Minibinder variants against a Fusibacter acetyltransferase

The site on ribosomal-protein-S5p-alanine acetyltransferase from Fusibacter poses a problem of mixed chemistry. A helix presents nonpolar side chains among hydroxyl and amide groups, then runs into an acidic loop. A binder has to cover the nonpolar surface while compensating any polar group that it strips of water.

Target sequence: MIFIENEHIKCRATLSADLEFVKTAEGDAENSRFVSQWTVSQHLAAIGDEDQMHITIEDSKTGKKVGYMLVAGLKNNNNNIELRRIVITDKGHGYGRQAFILMKQYIFDELKAHRLWLDVKTYNERGRHLYKSEGFVEEGIMRESTFYNGQYDSMVIMSILEHEYREFVHML

Starting minibinder, 83 residues: MTIEEKIDKEMRKIVKKEIQALIEFIESLMKKDERIGKNKDVQQTLEALKSLKKNPKMRAEQMLEIYIILKEIFIKVIEKLFQ

This is the structural model for those sequences.
Amino acid sequence: MIFIENEHIKCRATLSADLEFVKTAEGDAENSRFVSQWTVSQHLAAIGDEDQMHITIEDSKTGKKVGYMLVAGLKNNNNNIELRRIVITDKGHGYGRQAFILMKQYIFDELKAHRLWLDVKTYNERGRHLYKSEGFVEEGIMRESTFYNGQYDSMVIMSILEHEYREFVHML
Amino acid sequence: MTIEEKIDKEMRKIVKKEIQALIEFIESLMKKDERIGKNKDVQQTLEALKSLKKNPKMRAEQMLEIYIILKEIFIKVIEKLFQ
């Protein structure tokens, strides 16, 4: 199932055949410090879960897989949807930003979200800058809320509201 | 309802029955053998089967495909534990 696409990228439902790519993408040295490593069973659990979307990102011209995303909160009674994970393997070509923009559109227009939110490690300056440039607001810091590689990391909570998204799109 | 949609619905019932049977089998083994019960791969595979069974919208063909993969993972984990 294709969720959303344009002339550059396609965001589609992840199939079992994609999981070799997904595991390779998350295990890459540049990504592994920002995303936890999941087993095949954990990815299949997310594919099978009605509260989550497991998304494979393709280049529309070539059909090459360039990343994946996880979205959660589809059953959230308050219409809050979380962008849980975004992993890009073909960096420096704008795929991450394009996928983020398209999925933001899908989440508000098709999923009828009120609030789209995420967390990001405080030291991930590139991610924080990208999200701010896309209309996200920093809400606060969850101090030492995650444990990775022998240390506790803090997470910045960021969000955008439906009316802010509409204003953002209208100004473009 | 189309014939295809009716077939998919009936096939999903059959697949969910198979998933439930495997869940019960794994849970029985976990109770009988501590090596199985404490194994993280077994626990994660069981969680994935439970999520799959609960899905109200997944097509039967995809559900069956995922079930087969999870069953194969479980078998491989058991083979490793008992060599």

All structures and effects here come from computation, and none from experiment. Each candidate is one substitution in the reference, the best design so far, and is compared with it.

The first candidate is S51->I, in binder helix 3, where serine only grazes target A45, G48 and D49. The predicted effect on binding is strongly unfavorable. The variant has no reliable placement on the target. Perhaps the interface, as it sits in this reference, cannot accommodate a branched side chain here.

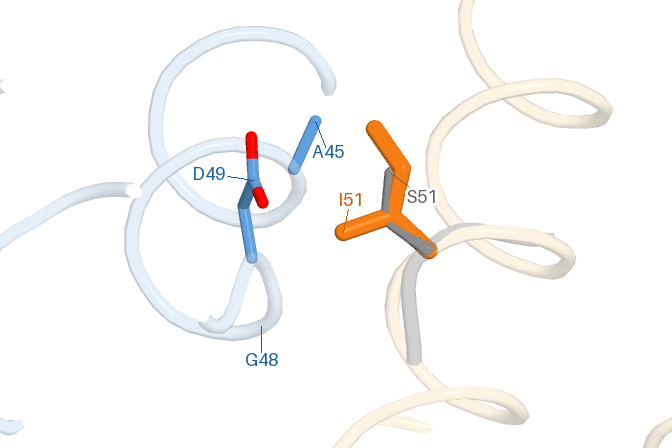
S51->I laid onto the reference pose, with the old side chain gray, the new one orange and target A45, G48 and D49 blue. Dashes in these pictures mark polar contacts in a single prediction; some don't hold up in repeat predictions, and the text doesn't count them.

N55->Y changes a binder loop residue that rests against target G48 and hydrogen bonds to its backbone. Set against the reference, the variant is predicted to be a far weaker binder. No dependable complex emerges. Tyrosine is probably too large to reproduce the short amide's approach to the backbone.

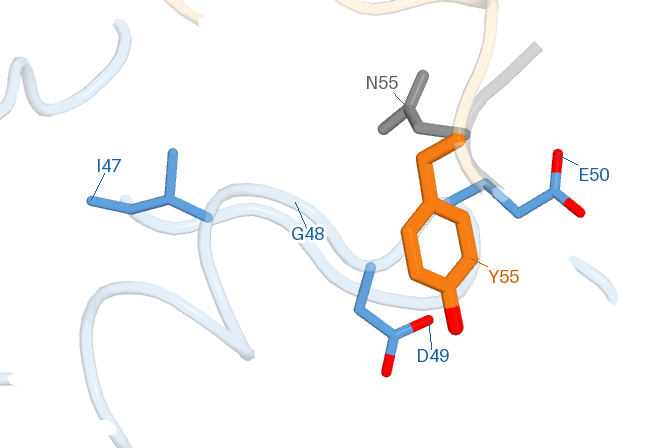
N55->Y with target I47, G48, D49 and E50.

L70->E, in binder helix 4, replaces a leucine lying against target S41 and L44. This candidate is computed to bind much more weakly. Its position on the target is uncertain, and the likely cost is a charge placed against nonpolar L44.

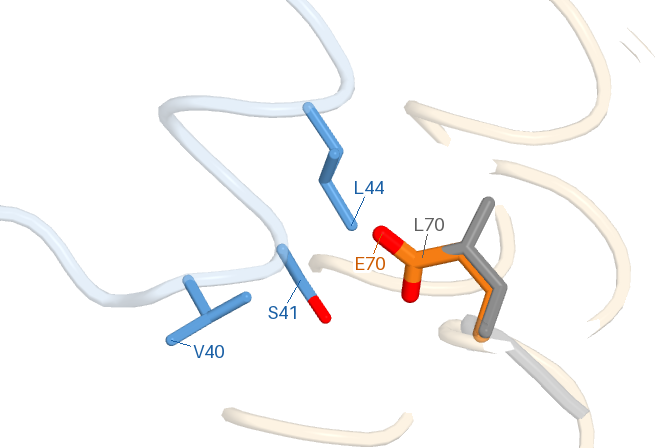
L70->E laid onto the reference pose, with target V40, S41 and L44.

P56->R replaces a binder loop proline that contacts target E50. The predicted outcome is a large gain in binding, and this becomes the reference. R56 forms a salt bridge and a backbone hydrogen bond with E50, although it lies near the like charge of target K75. Binder N55 now also touches E50, K57 makes a backbone hydrogen bond with it, and S51 bonds to the backbone of target G48. Proline restricts the chain and lacks an amide hydrogen, so its removal may matter as much as the added charge.

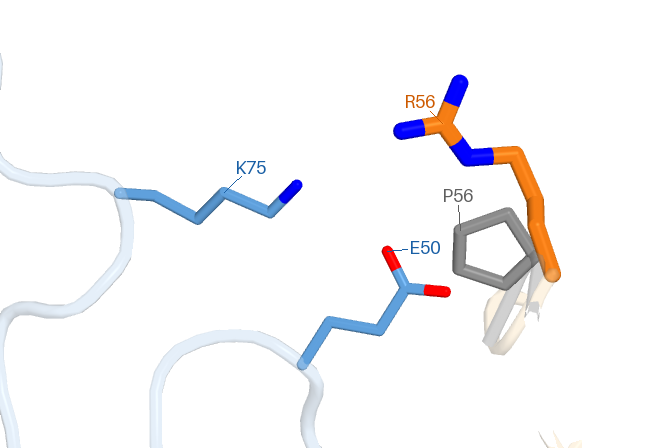
P56->R with target E50 and K75.

Q44->S shortens a binder helix 3 residue that hydrogen bonds to target T39 and leans on Q42. With this substitution, binding is expected to improve, and it is carried forward. Serine only brushes target T39, S41 and Q42, and the salt bridge from binder R56 to E50 disappears. These losses do not explain the gain, though a smaller side chain may relieve crowding.

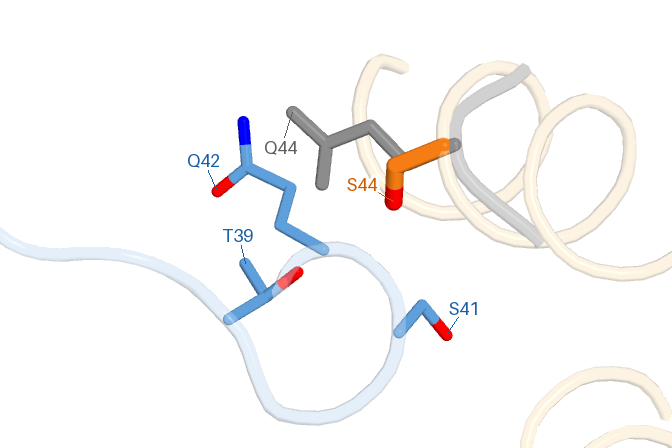
Q44->S with target T39, S41 and Q42.

A48->Y puts a ring in binder helix 3 where alanine meets target A45. The prediction marks it as strongly affinity-reducing. No trustworthy bound arrangement results, which suggests that the helices approach too closely here to admit tyrosine.

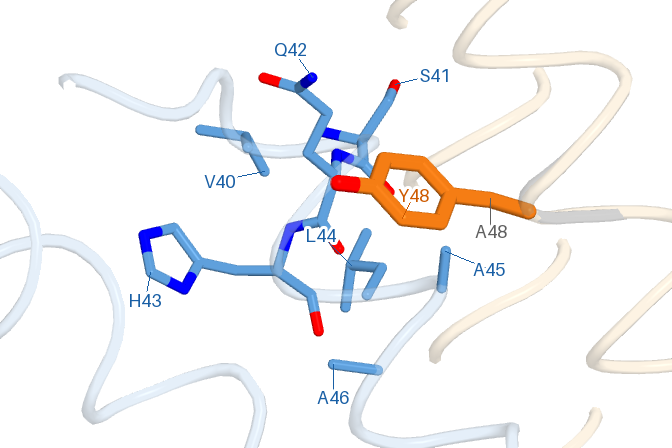
A48->Y laid onto the reference pose, with target V40 through A46.

L70->M offers a different nonpolar side chain where binder leucine meets target S41 and L44. The computed effect on binding is strongly unfavorable. Methionine keeps the L44 contact but not that with S41, and binder S51 loses its hydrogen bonds to the backbone of target G48 and D49. Together with the glutamate result, this suggests that leucine's shape matters as well as its hydrophobicity.

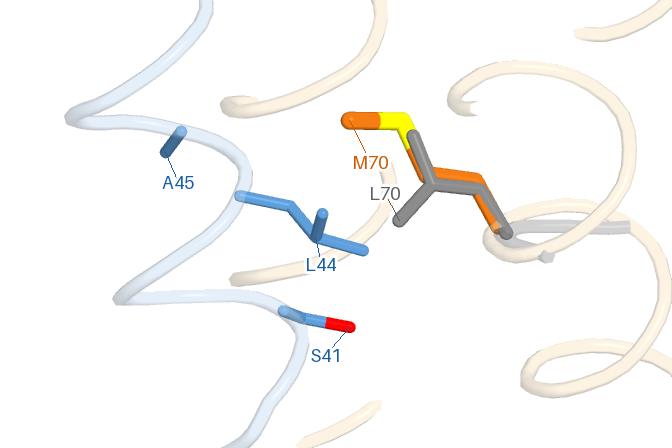
L70->M with target S41, L44 and A45.

T45->V, in binder helix 3, replaces a threonine that hydrogen bonds to target S41. The variant is modelled as a far weaker binder than the reference, and it finds no convincing placement. Valine is nearly the same shape with a methyl in place of the hydroxyl, so the missing hydrogen bond is the likely cause.

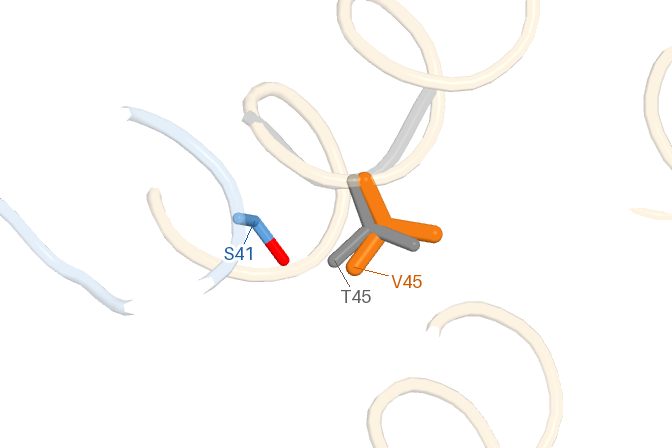
T45->V laid onto the reference pose, with target S41.

M58->Q changes the binder loop methionine that lies against target I47. This candidate is predicted to bind much more weakly. Its bound geometry is unresolved, but a polar amide is presumably a poor partner for isoleucine.

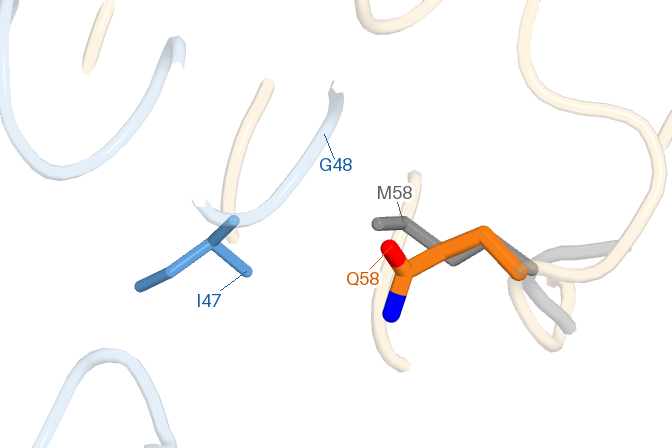
M58->Q with target I47 and G48.

S44->M lengthens the binder serine that skims target T39, S41 and Q42. The computed outcome is a large loss of binding. There is no reliable complex to inspect, but the result fits the idea that long side chains crowd this position.

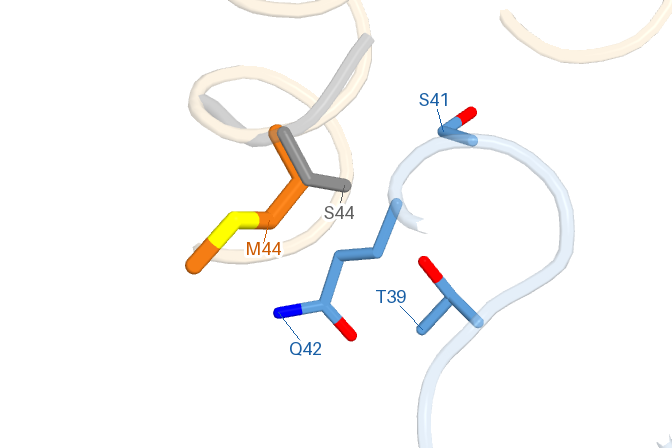
S44->M laid onto the reference pose, with target T39, S41 and Q42.

S51->I returns, now in a binder carrying R56 and S44, where S51 hydrogen bonds to the backbone of target A45, G48 and D49. In this setting binding is expected to improve, and the candidate becomes the reference. Isoleucine settles against D49. The serine's bonds are gone, as are the hydrogen bonds from binder K57 to target E50 and binder E65 to target S16, so contacts alone do not account for the gain. Since the same substitution fares very badly in the starting design, one or both intervening changes probably seat the binder in a way that accepts isoleucine.

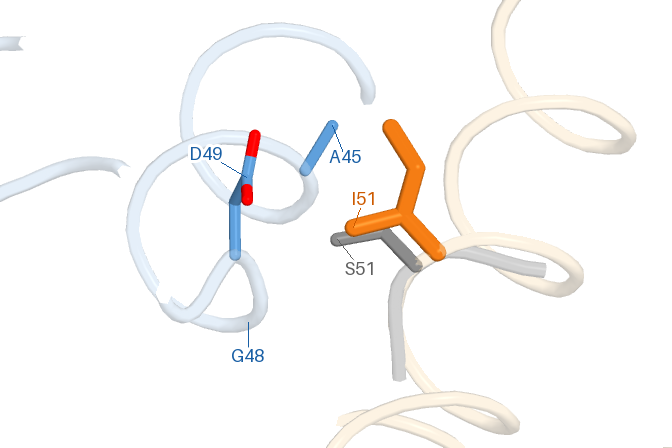
S51->I with target A45, G48 and D49.

S44->H places a ring where binder serine lightly touches target T39, S41 and Q42. It is predicted to be strongly affinity-reducing. The binder shifts, leaving histidine in marginal contact with target R97 and separating binder M58 from target I47. Glutamine, methionine and histidine all rank below serine, which points to limited room.

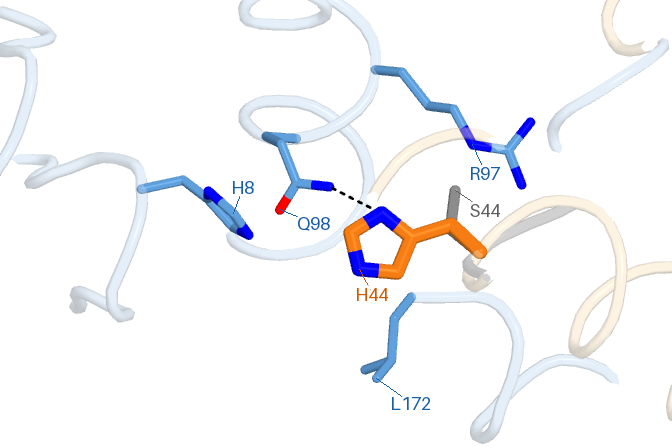
S44->H with the reference binder laid onto the new pose, showing target H8, R97, Q98 and L172.

K40->E reverses the charge of a binder helix 3 residue with no persistent target contact. The predicted effect on binding is essentially null, and the reference stands. Glutamate finds no lasting partner either, although binder S44 now rests on target Q42. Charge here seems to matter little.

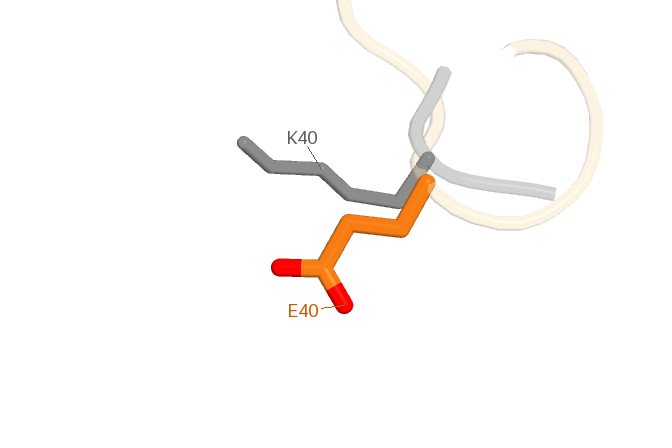
K40->E, with no target residue near enough to draw.

V77->A trims a binder helix 4 residue that does not consistently reach the target. The variant is a weaker binder than the reference in the prediction. Alanine also stays clear, while binder K40 gains contact with target T39. The contacts leave the loss unexplained; valine may support the binder's own fold.

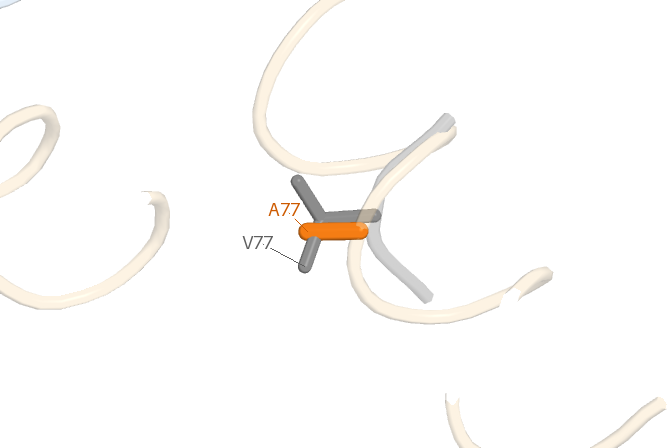
V77->A, with no target residue within drawing range.

K54->Q neutralizes a binder helix 3 lysine in glancing contact with target E50. The modelled outcome is a loss of binding. Glutamine touches E50 just as lightly, so the cause may be lost longer-range attraction to the acidic loop.

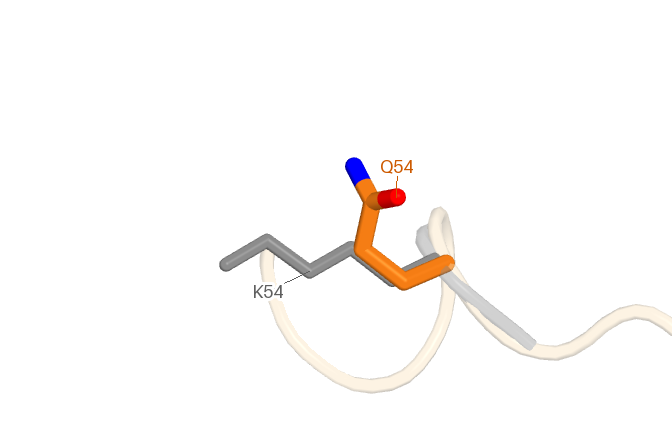
K54->Q, with no target residue close enough to show.

I66->N puts an amide in binder helix 4 where isoleucine meets target L44. Binding is expected to stay about the same, and the substitution is not kept. Asparagine still contacts L44, binder I51 gains contact with target G48, and binder E65 regains its hydrogen bond to target S16. These additions may offset a poorer nonpolar match, or the position may simply be tolerant.

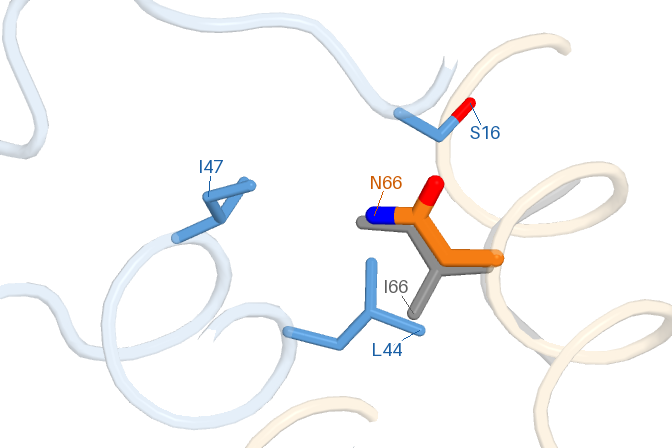
I66->N with target S16, L44 and I47.

The best design carries Q44->S, S51->I and P56->R. It ranks far above the start, and its interface is predicted with confidence.

Final sequence: MTIEEKIDKEMRKIVKKEIQALIEFIESLMKKDERIGKNKDVQSTLEALKILKKNRKMRAEQMLEIYIILKEIFIKVIEKLFQ

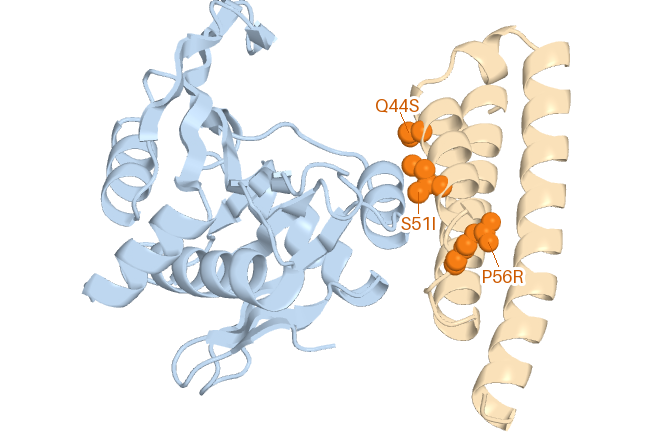
The final complex, with the target pale blue, the binder pale orange and the side chains that differ from the start as orange spheres.

Along the target helix, the predictions favor small binder side chains: serine at 44, a threonine hydroxyl at 45 for target S41, and alanine at 48 opposite target A45. Nonpolar cover comes from binder L70 on target S41 and L44, and binder M58 on target I47. Binder I69 and I73 meet target L44 and V40, respectively, but are untested, while position 66 also accepts asparagine.

Toward the acidic loop, the predictions favor binder N55 for the backbone of target G48, arginine over proline at 56 for a backbone hydrogen bond with target E50, and lysine at 54. Isoleucine at binder position 51 is favored only in the background carrying S44 and R56, so a substitution can be worth retesting after the interface changes. In the binder, the predictions argue against bulk at 44, 48 or 55, removing the hydroxyl at 45, a polar amide at 58, a charged or unbranched replacement for L70, and trimming V77.